Scientist: One tyrosine on the target has several binder side chains gathered around it. The target is an inner membrane protein from Clostridia, possibly a single domain of it, with this sequence: MLEYKSTIKARSYLYLELKKAASLYLQGFSIDDIRQKALVENIFSLNSENRIKEIASTVSERLEALDEMLLDKLVNGNLETSKQIALYAILKTDRLFFEFMQEVYREKYLIRDYLITDKDFAIFFQRKAEQNQKVAEWKDYTFYKLKQVYKRILTEAGFVKKNKKDVEITRPLMEQELIDHLNAKGDGIYLQAMLGGI

The starting design is a 77-residue minibinder: SLYEYLGRRIRAFLRRMDADDDDDSDAENDQAMADAREFLRQYRRRHGLPPSPTDSAEEDTDEQEAENVDEAAKILQ

Co-folded model of the target and the binder:
């Protein structure tokens, strides 16, 4: 089981970056080659070496979570499917975000309560802090940024839309081929988090 | 003064954060982090305290940024 980390607060969705890295990987570049292109060629268009290293590290981690079929659909598939694969990569690599999707997003969808409020975030983060000392040590700014980033990721992925300060669940349709693939590889729990288990 | 100006900016940011207003842009968050770092530097000078070990770093880590905001909040209230 992954350790809890808060690094997503500084990394976000990174859809275009992940898609660019996946395209290079499918062309035959190694992950090390892609890291070098990030540093030497600034392929992610960033302003500092530390920022480049942070983004390249996160993109590499997410890229490694994807098999060849998923990489192909990320790069060559339709936009909606491509975005869902990018979200799936986040679920596979960030434990707290996955648990938010499983315990808040999915649960609210199942009870037909489609509005996710600041209170929902606060209750979730407090529950995790009570269960885990590492999370309990995080500062108020960390939880503030995590909420901002979770809303941004889900909005950009098409899973919510803004409703004033809250977000409203707008669960997208998923291609049957993607569903079948994720089930066949034993990743049904990530499907349930994204689809709500209809 | 710079110290007082930075204090006012940080208080405004802390009020938005405390109100659960998360509409700030990446640029606004970056500015708040830079303000907190400089505010702490000014605070230490005003009180004759040694510079922070992180003052020599070109950039704060994500963890240091969160710590800077928390420390600034304690100083300001």
């Amino acid at each position: 089981m992954l350790e809890y980390k808060s690094t997503i607060k500084a990394r976000s969705y990174l859809y275009l970056e992940l898609k660019k890295a996946a395209s290079l990987y499918l062309q035959g570049f190694s992950i090390d080659d892609i890291r070098q292109k990030a540093l030497v060629e600034n392929i992610f268009s960033l302003n500092s070496e530390n920022r480049i290293k942070e983004i390249a590290s996160t993109v590499s981690e997410r890229l490694e979570a994807l098999d060849e079929m998923l990489l192909d659909k990320l790069v060559n598939g339709n936009l909606e499917t491509s975005k869902q694969i990018a979200l799936y990569a986040i679920l596979k690599t960030d434990r707290l975000f996955f648990e938010f999707m499983q315990e808040v997003y999915r649960e609210k969808y199942l009870i037909r309560d489609y509005l996710i409020t600041d209170k929902d975030f606060a209750i979730f983060f407090q529950r995790k802090a009570e269960q885990n000392q590492k999370v309990a040590e995080w500062k108020d700014y960390t939880f503030y940024k995590l909420k901002q980033v979770y809303k941004r990721i889900l909005t950009e992925a098409g899973f919510v839309k803004k409703n004033k300060k809250d977000v409203e669940i707008t669960r997208p349709l998923m291609e049957q081929e993607l569903i079948d693939h994720l089930n066949a590889k034993g990743d049904g729990i990530y499907l349930q988090a994204m689809l709500g288990g209809i | 003064s710079l110290y007082e100006y930075l204090g006012r900016r940080i208080r405004a940011f802390l009020r938005r954060m405390d109100a659960d207003d998360d509409d700030d842009s990446d640029a606004e968050n970056d500015q708040a982090m830079a303000d907190a770092r400089e505010f702490l530097r000014q605070y230490r000078r005003r009180h004759g305290l040694p510079p922070s070990p992180t003052d020599s770093a070109e950039e704060d880590t994500d963890e240091q940024e969160a710590e800077n905001v928390d420390e600034a909040a304690k100083i300001l209230q």

How do the two meet?

Colleague: That tyrosine is Tyr141, and the binder's Phe13, Met17, Met33 and Val69 lie against it from three helices. Around this patch, acidic binder residues pair with the target's Lys139, Lys147, Lys151 and Arg152. All the structures are predictions, and every effect on binding comes from scoring their interfaces, with nothing measured.

Scientist: What happens on changing the binder's aspartate 24 to isoleucine?

Colleague: The modelled interface improves greatly, and this candidate becomes the best design so far. This loop position gives up a hydrogen bond to the target's Tyr144 but keeps its backbone bond to Gln148. Meanwhile, the binder's Asn29 switches its hydrogen bond from Gln148 to Tyr141. Isoleucine gains no contact of its own, so the benefit may lie in how the loop settles.

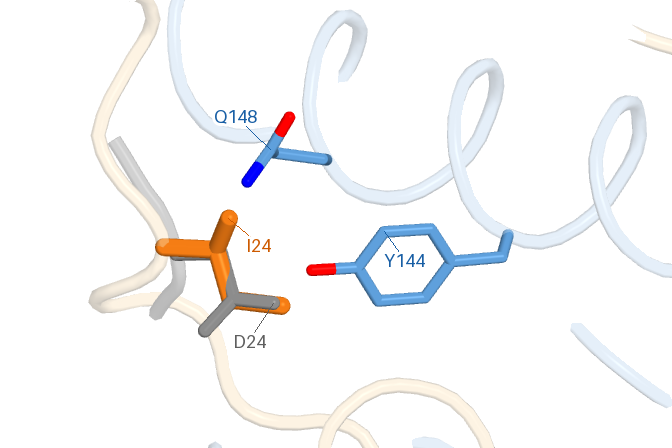
Aspartate 24 to isoleucine, with the old side chain in gray, the new one in orange, and the target's Tyr144 and Gln148 in blue. Here and below, any dashes link polar atoms that lie close in one sampled model; the description keeps to bonds found in a majority of the models.

Scientist: With Ile24 carried forward, what about glutamate 63 to leucine?

Colleague: Computed binding goes down sharply. In the third helix, glutamate only grazes the target's Thr7 and Lys9, and leucine likewise grazes Ser6 and Lys9. Elsewhere, the binder's Ala19 and Asp21 lose backbone hydrogen bonds to the target's Lys165 and Tyr144, which suggests an indirect cost.

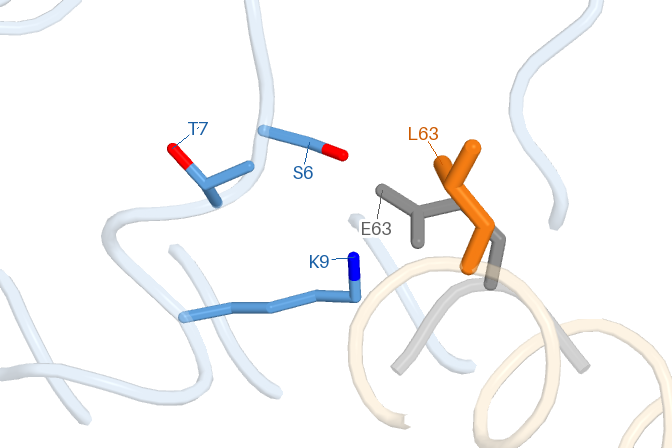
Glutamate 63 to leucine, with the target's Ser6, Thr7 and Lys9.

Scientist: And methionine 17 to leucine, in the first helix?

Colleague: That candidate is far inferior by the score. Both side chains rest against the target's Tyr141 and Tyr144, though the binder's Asp20 stops packing against the target's Lys147. Perhaps flexible, unbranched methionine fits the two rings in a way that branched leucine cannot.

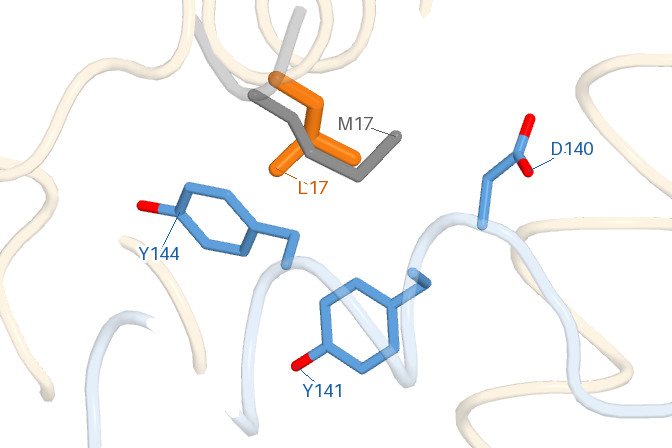
Methionine 17 to leucine, with the target's Asp140, Tyr141 and Tyr144.

Scientist: How does alanine 19 to asparagine fare, in the same helix?

Colleague: Computed binding is essentially unchanged, so alanine stays. Either residue bonds to the target's Lys165 through its backbone, which needs no particular side chain. A salt bridge appears between the binder's Asp22 and the target's Lys162, without evident benefit.

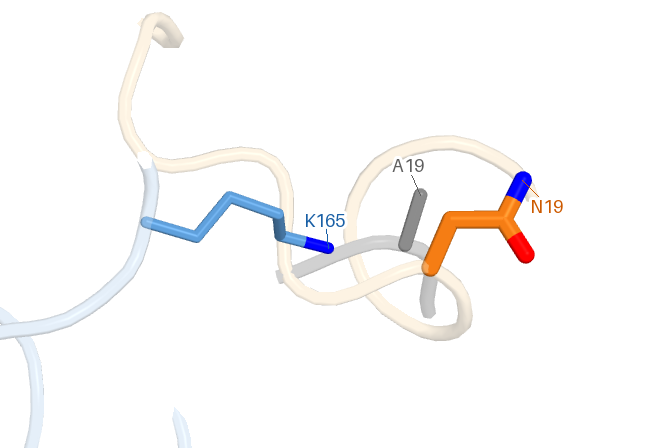
Alanine 19 to asparagine, beside the target's Lys165.

Scientist: What does aspartate 60 to isoleucine do?

Colleague: The modelled interface deteriorates. Neither residue at this loop position keeps in contact with the target. The binder's Asp62 loses a salt bridge to the target's Arg11, while its Asp26 gains one to the target's Lys145, so the contacts offer no clear explanation.

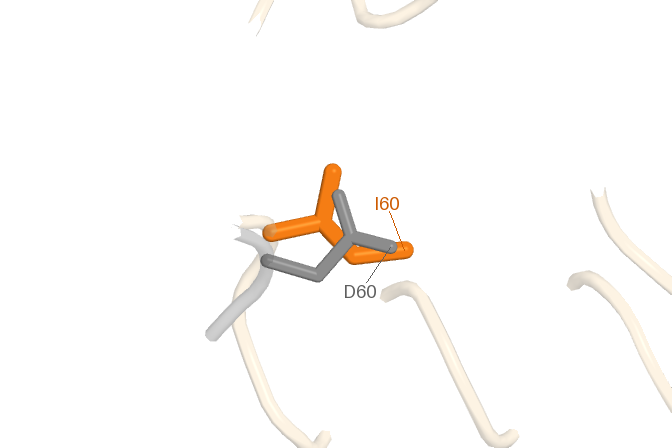
Aspartate 60 to isoleucine, with no target residue near enough to show.

Scientist: And next door, glutamate 59 to aspartate?

Colleague: The two are about level by the score, and glutamate is retained. It hydrogen-bonds to the target's Ser48 and Asn50 and leans on the latter. The shorter aspartate keeps only the bond to Ser48, which suggests that reaching Asn50 adds little.

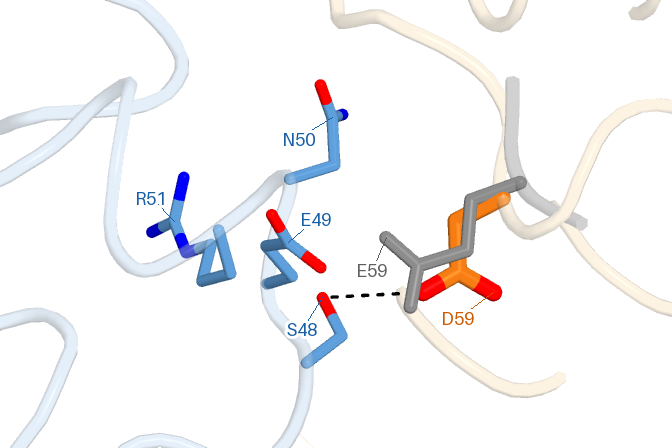
Glutamate 59 to aspartate, with the target's Ser48, Glu49, Asn50 and Arg51.

Scientist: What about the same shortening in the third helix, glutamate 67 to aspartate?

Colleague: Computed binding goes down a long way. Glutamate forms a salt bridge with the target's Lys139, which aspartate hardly reaches. The binder's Asp70 also loses its bridge to that lysine, and its Ala19 loses the bond to the target's Lys165. Since the charge is the same, length probably matters here.

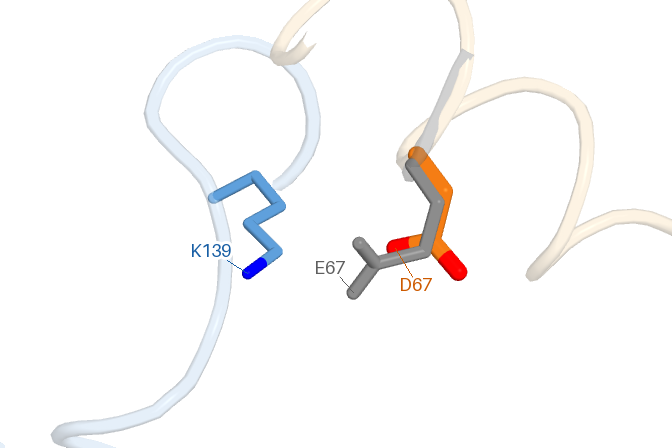
Glutamate 67 to aspartate, beside the target's Lys139.

Scientist: Returning to the first loop, what comes of isoleucine 24 to tyrosine?

Colleague: The modelled interface deteriorates badly. The backbone hydrogen bond to the target's Gln148 disappears, and tyrosine merely brushes that residue and Tyr144. The bulky ring may keep the loop from lying where that bond can form.

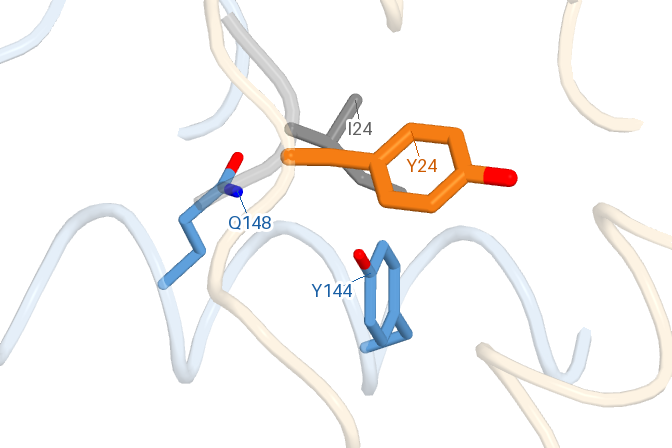
Isoleucine 24 to tyrosine, with the target's Tyr144 and Gln148.

Scientist: And isoleucine 24 to glutamate?

Colleague: It is far inferior by the score. The prediction cannot place the binder reliably, so the fate of the bond to the target's Gln148 is unknown. With aspartate, glutamate and tyrosine all well behind isoleucine, the position seems to prefer a nonpolar side chain of moderate size.

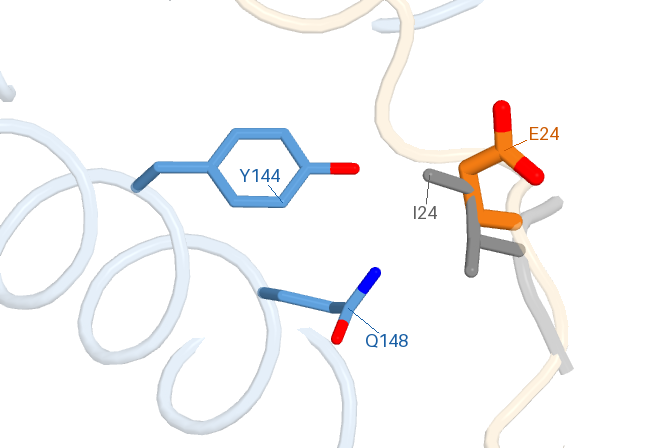
Isoleucine 24 to glutamate, with the target's Tyr144 and Gln148.

Scientist: How about alanine 19 to tryptophan?

Colleague: Computed binding goes down steeply. Alanine has its backbone bond to the target's Lys165, but with tryptophan the complex is too uncertain for contacts to be read. Since asparagine is tolerated, the size of the double ring is a plausible cause.

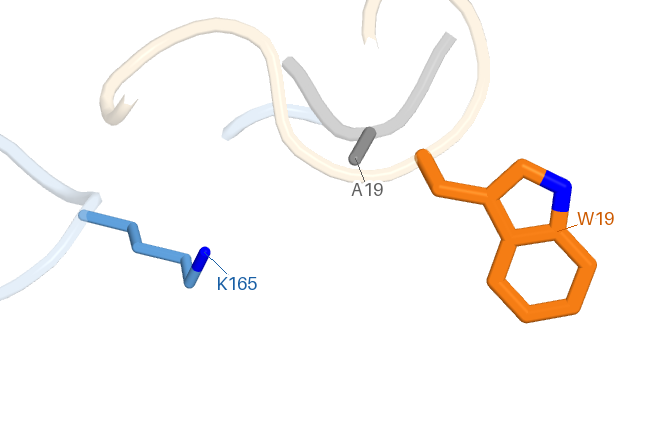
Alanine 19 to tryptophan, with the target's Lys165.

Scientist: In the second helix, what follows from methionine 33 to arginine?

Colleague: The modelled interface deteriorates severely. Arginine lies against the target's Tyr141 as methionine does, and even adds a hydrogen bond to it, but brings a positive charge near the target's Lys145. The binder's Asp21 also loses its backbone bond to Tyr144, and Asp70 its salt bridge to Lys139. Repulsion may outweigh the new bond.

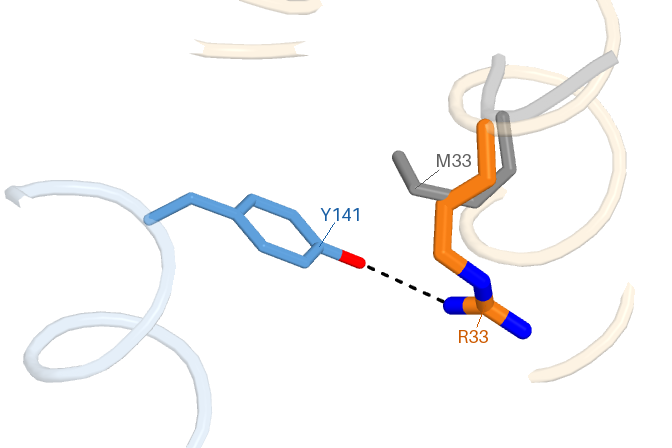
Methionine 33 to arginine, beside the target's Tyr141.

Scientist: And asparagine 29 to aspartate, one turn away?

Colleague: That substitution is inferior by the score. Aspartate keeps the hydrogen bond to the target's Tyr141, adds packing against it and Lys145, and forms a salt bridge with the lysine. The binder's Asp62 loses its packing against the target's Ala10. These contacts hardly explain the result, though stripping water from a charged group may cost more than the bridge returns.

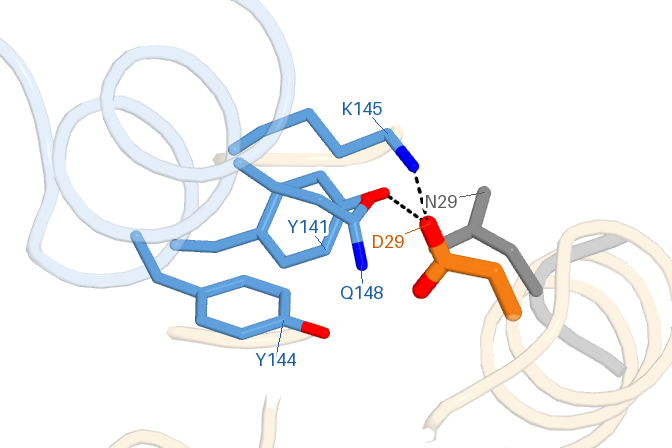
Asparagine 29 to aspartate, with the target's Tyr141, Tyr144, Lys145 and Gln148.

Scientist: What about aspartate 20 to glycine, in the first loop?

Colleague: Computed binding goes up, making this the best design so far. Aspartate forms a salt bridge with the target's Lys147, but also presses against the target's Asp118, another negative charge. Glycine only skims those two and Tyr144. Relief from repulsion may be worth more than the bridge, and added backbone freedom could contribute.

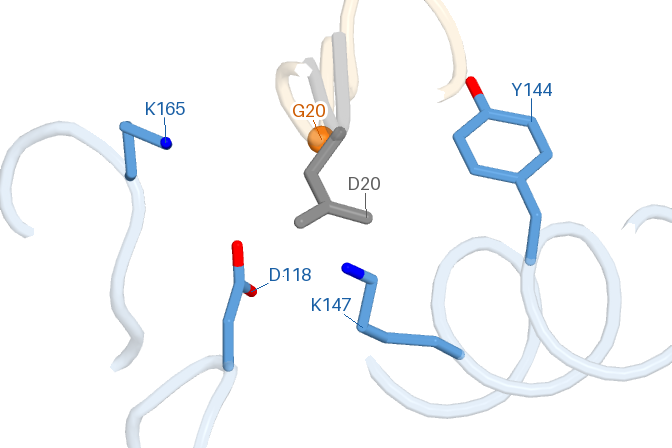
Aspartate 20 to glycine, with the target's Asp118, Tyr144, Lys147 and Lys165.

Scientist: With Ile24 and Gly20 in place, how does alanine 73 to arginine do?

Colleague: The modelled interface improves, and this candidate takes over as the best design so far. Alanine, in the third helix, has no lasting target contact, whereas arginine just reaches the target's Asp140. The binder's Asp62 gains hydrogen bonds to the backbone of the target's Ile8 and Lys9, and is no longer near the target's Glu54. Both a loose attraction to Asp140 and a resettled helix could be involved.

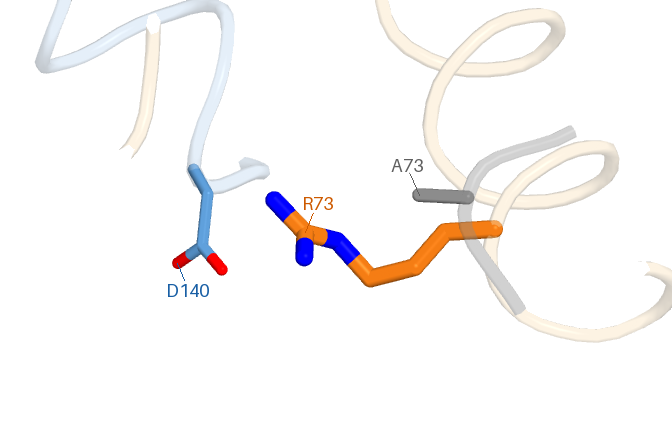
Alanine 73 to arginine, with the target's Asp140.

Scientist: Keeping Arg73 too, what does glutamate 67 to aspartate do in this setting?

Colleague: Computed binding goes down. Here both residues have only a glancing contact with the target's Lys139. However, the binder's Asp62 lets go of the target's Ile8 and Lys9 backbone, returning to a salt bridge with Arg11 near the negative Glu54. The cost may therefore come through the placement of the helix.

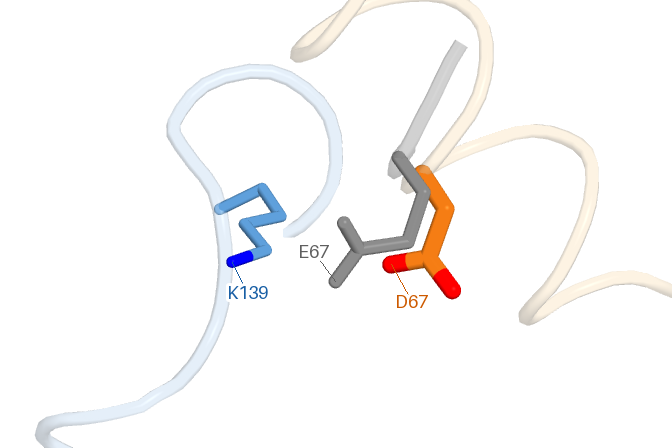
Glutamate 67 to aspartate, with the target's Lys139.

Scientist: And aspartate 62 to methionine, in that same helix?

Colleague: By the score, it is inferior to the best design so far. Methionine lies along the target's Thr7, Lys9 and Ala10, but lacks aspartate's hydrogen bonds to the backbone of Ile8 and Lys9. The binder's Glu63 also loses a hydrogen bond to Ser6, and its Glu65 a salt bridge to Lys9. Nonpolar packing appears to be a poor replacement for this polar network.

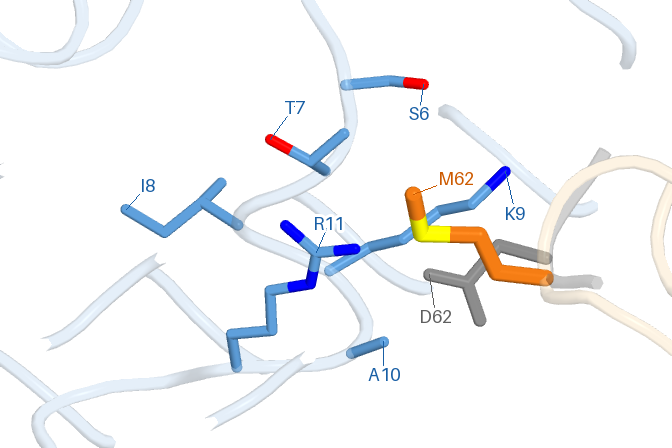
Aspartate 62 to methionine, with the target's residues Ser6 through Arg11.

Scientist: Which design comes out best overall?

Colleague: The one combining aspartate 24 to isoleucine, aspartate 20 to glycine and alanine 73 to arginine. It is far superior to the start by the score, and its interface is predicted with confidence. Its sequence is: SLYEYLGRRIRAFLRRMDAGDDDISDAENDQAMADAREFLRQYRRRHGLPPSPTDSAEEDTDEQEAENVDEARKILQ

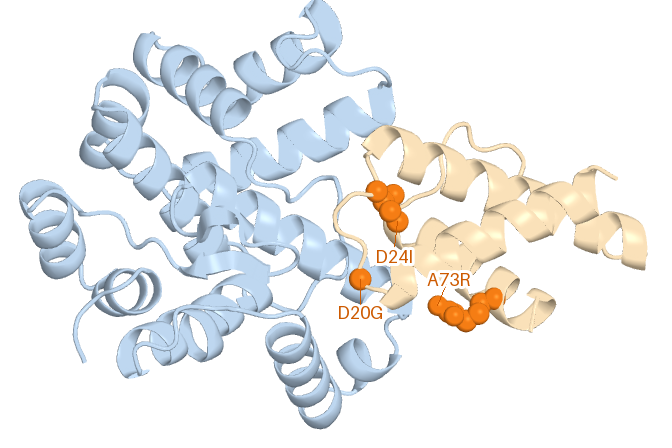
The whole final complex, with the target in pale blue, the binder in pale orange, and side chains that differ from the start as orange spheres.

Scientist: So what does this target want from a binder?

Colleague: The predictions favor a nonpolar patch around the target's Tyr141, supplied by the binder's Phe13, Met17, Met33, Ala66 and Val69. Methionine is preferred over leucine at 17 and over arginine at 33. Around that patch, the binder's acidic Asp22, Asp26 and Asp70 meet the target's Lys151, Arg152 and Lys139, while its Asp30 and Glu65 share the target's Lys9.

In the binder's first loop, they favor glycine at 20 and a medium-sized nonpolar residue at 24, with backbone bonds from 21 and 24 to the target's Tyr144 and Gln148. In its helices, they favor neutral asparagine at 29, aspartate at 62 to bond with the target's backbone, glutamate at 63 and 67, and arginine at 73.

They disfavor large rings at binder positions 19 and 24, nonpolar replacements for the acids at 60, 62 and 63, and like charges beside the target's Asp118 or Lys145.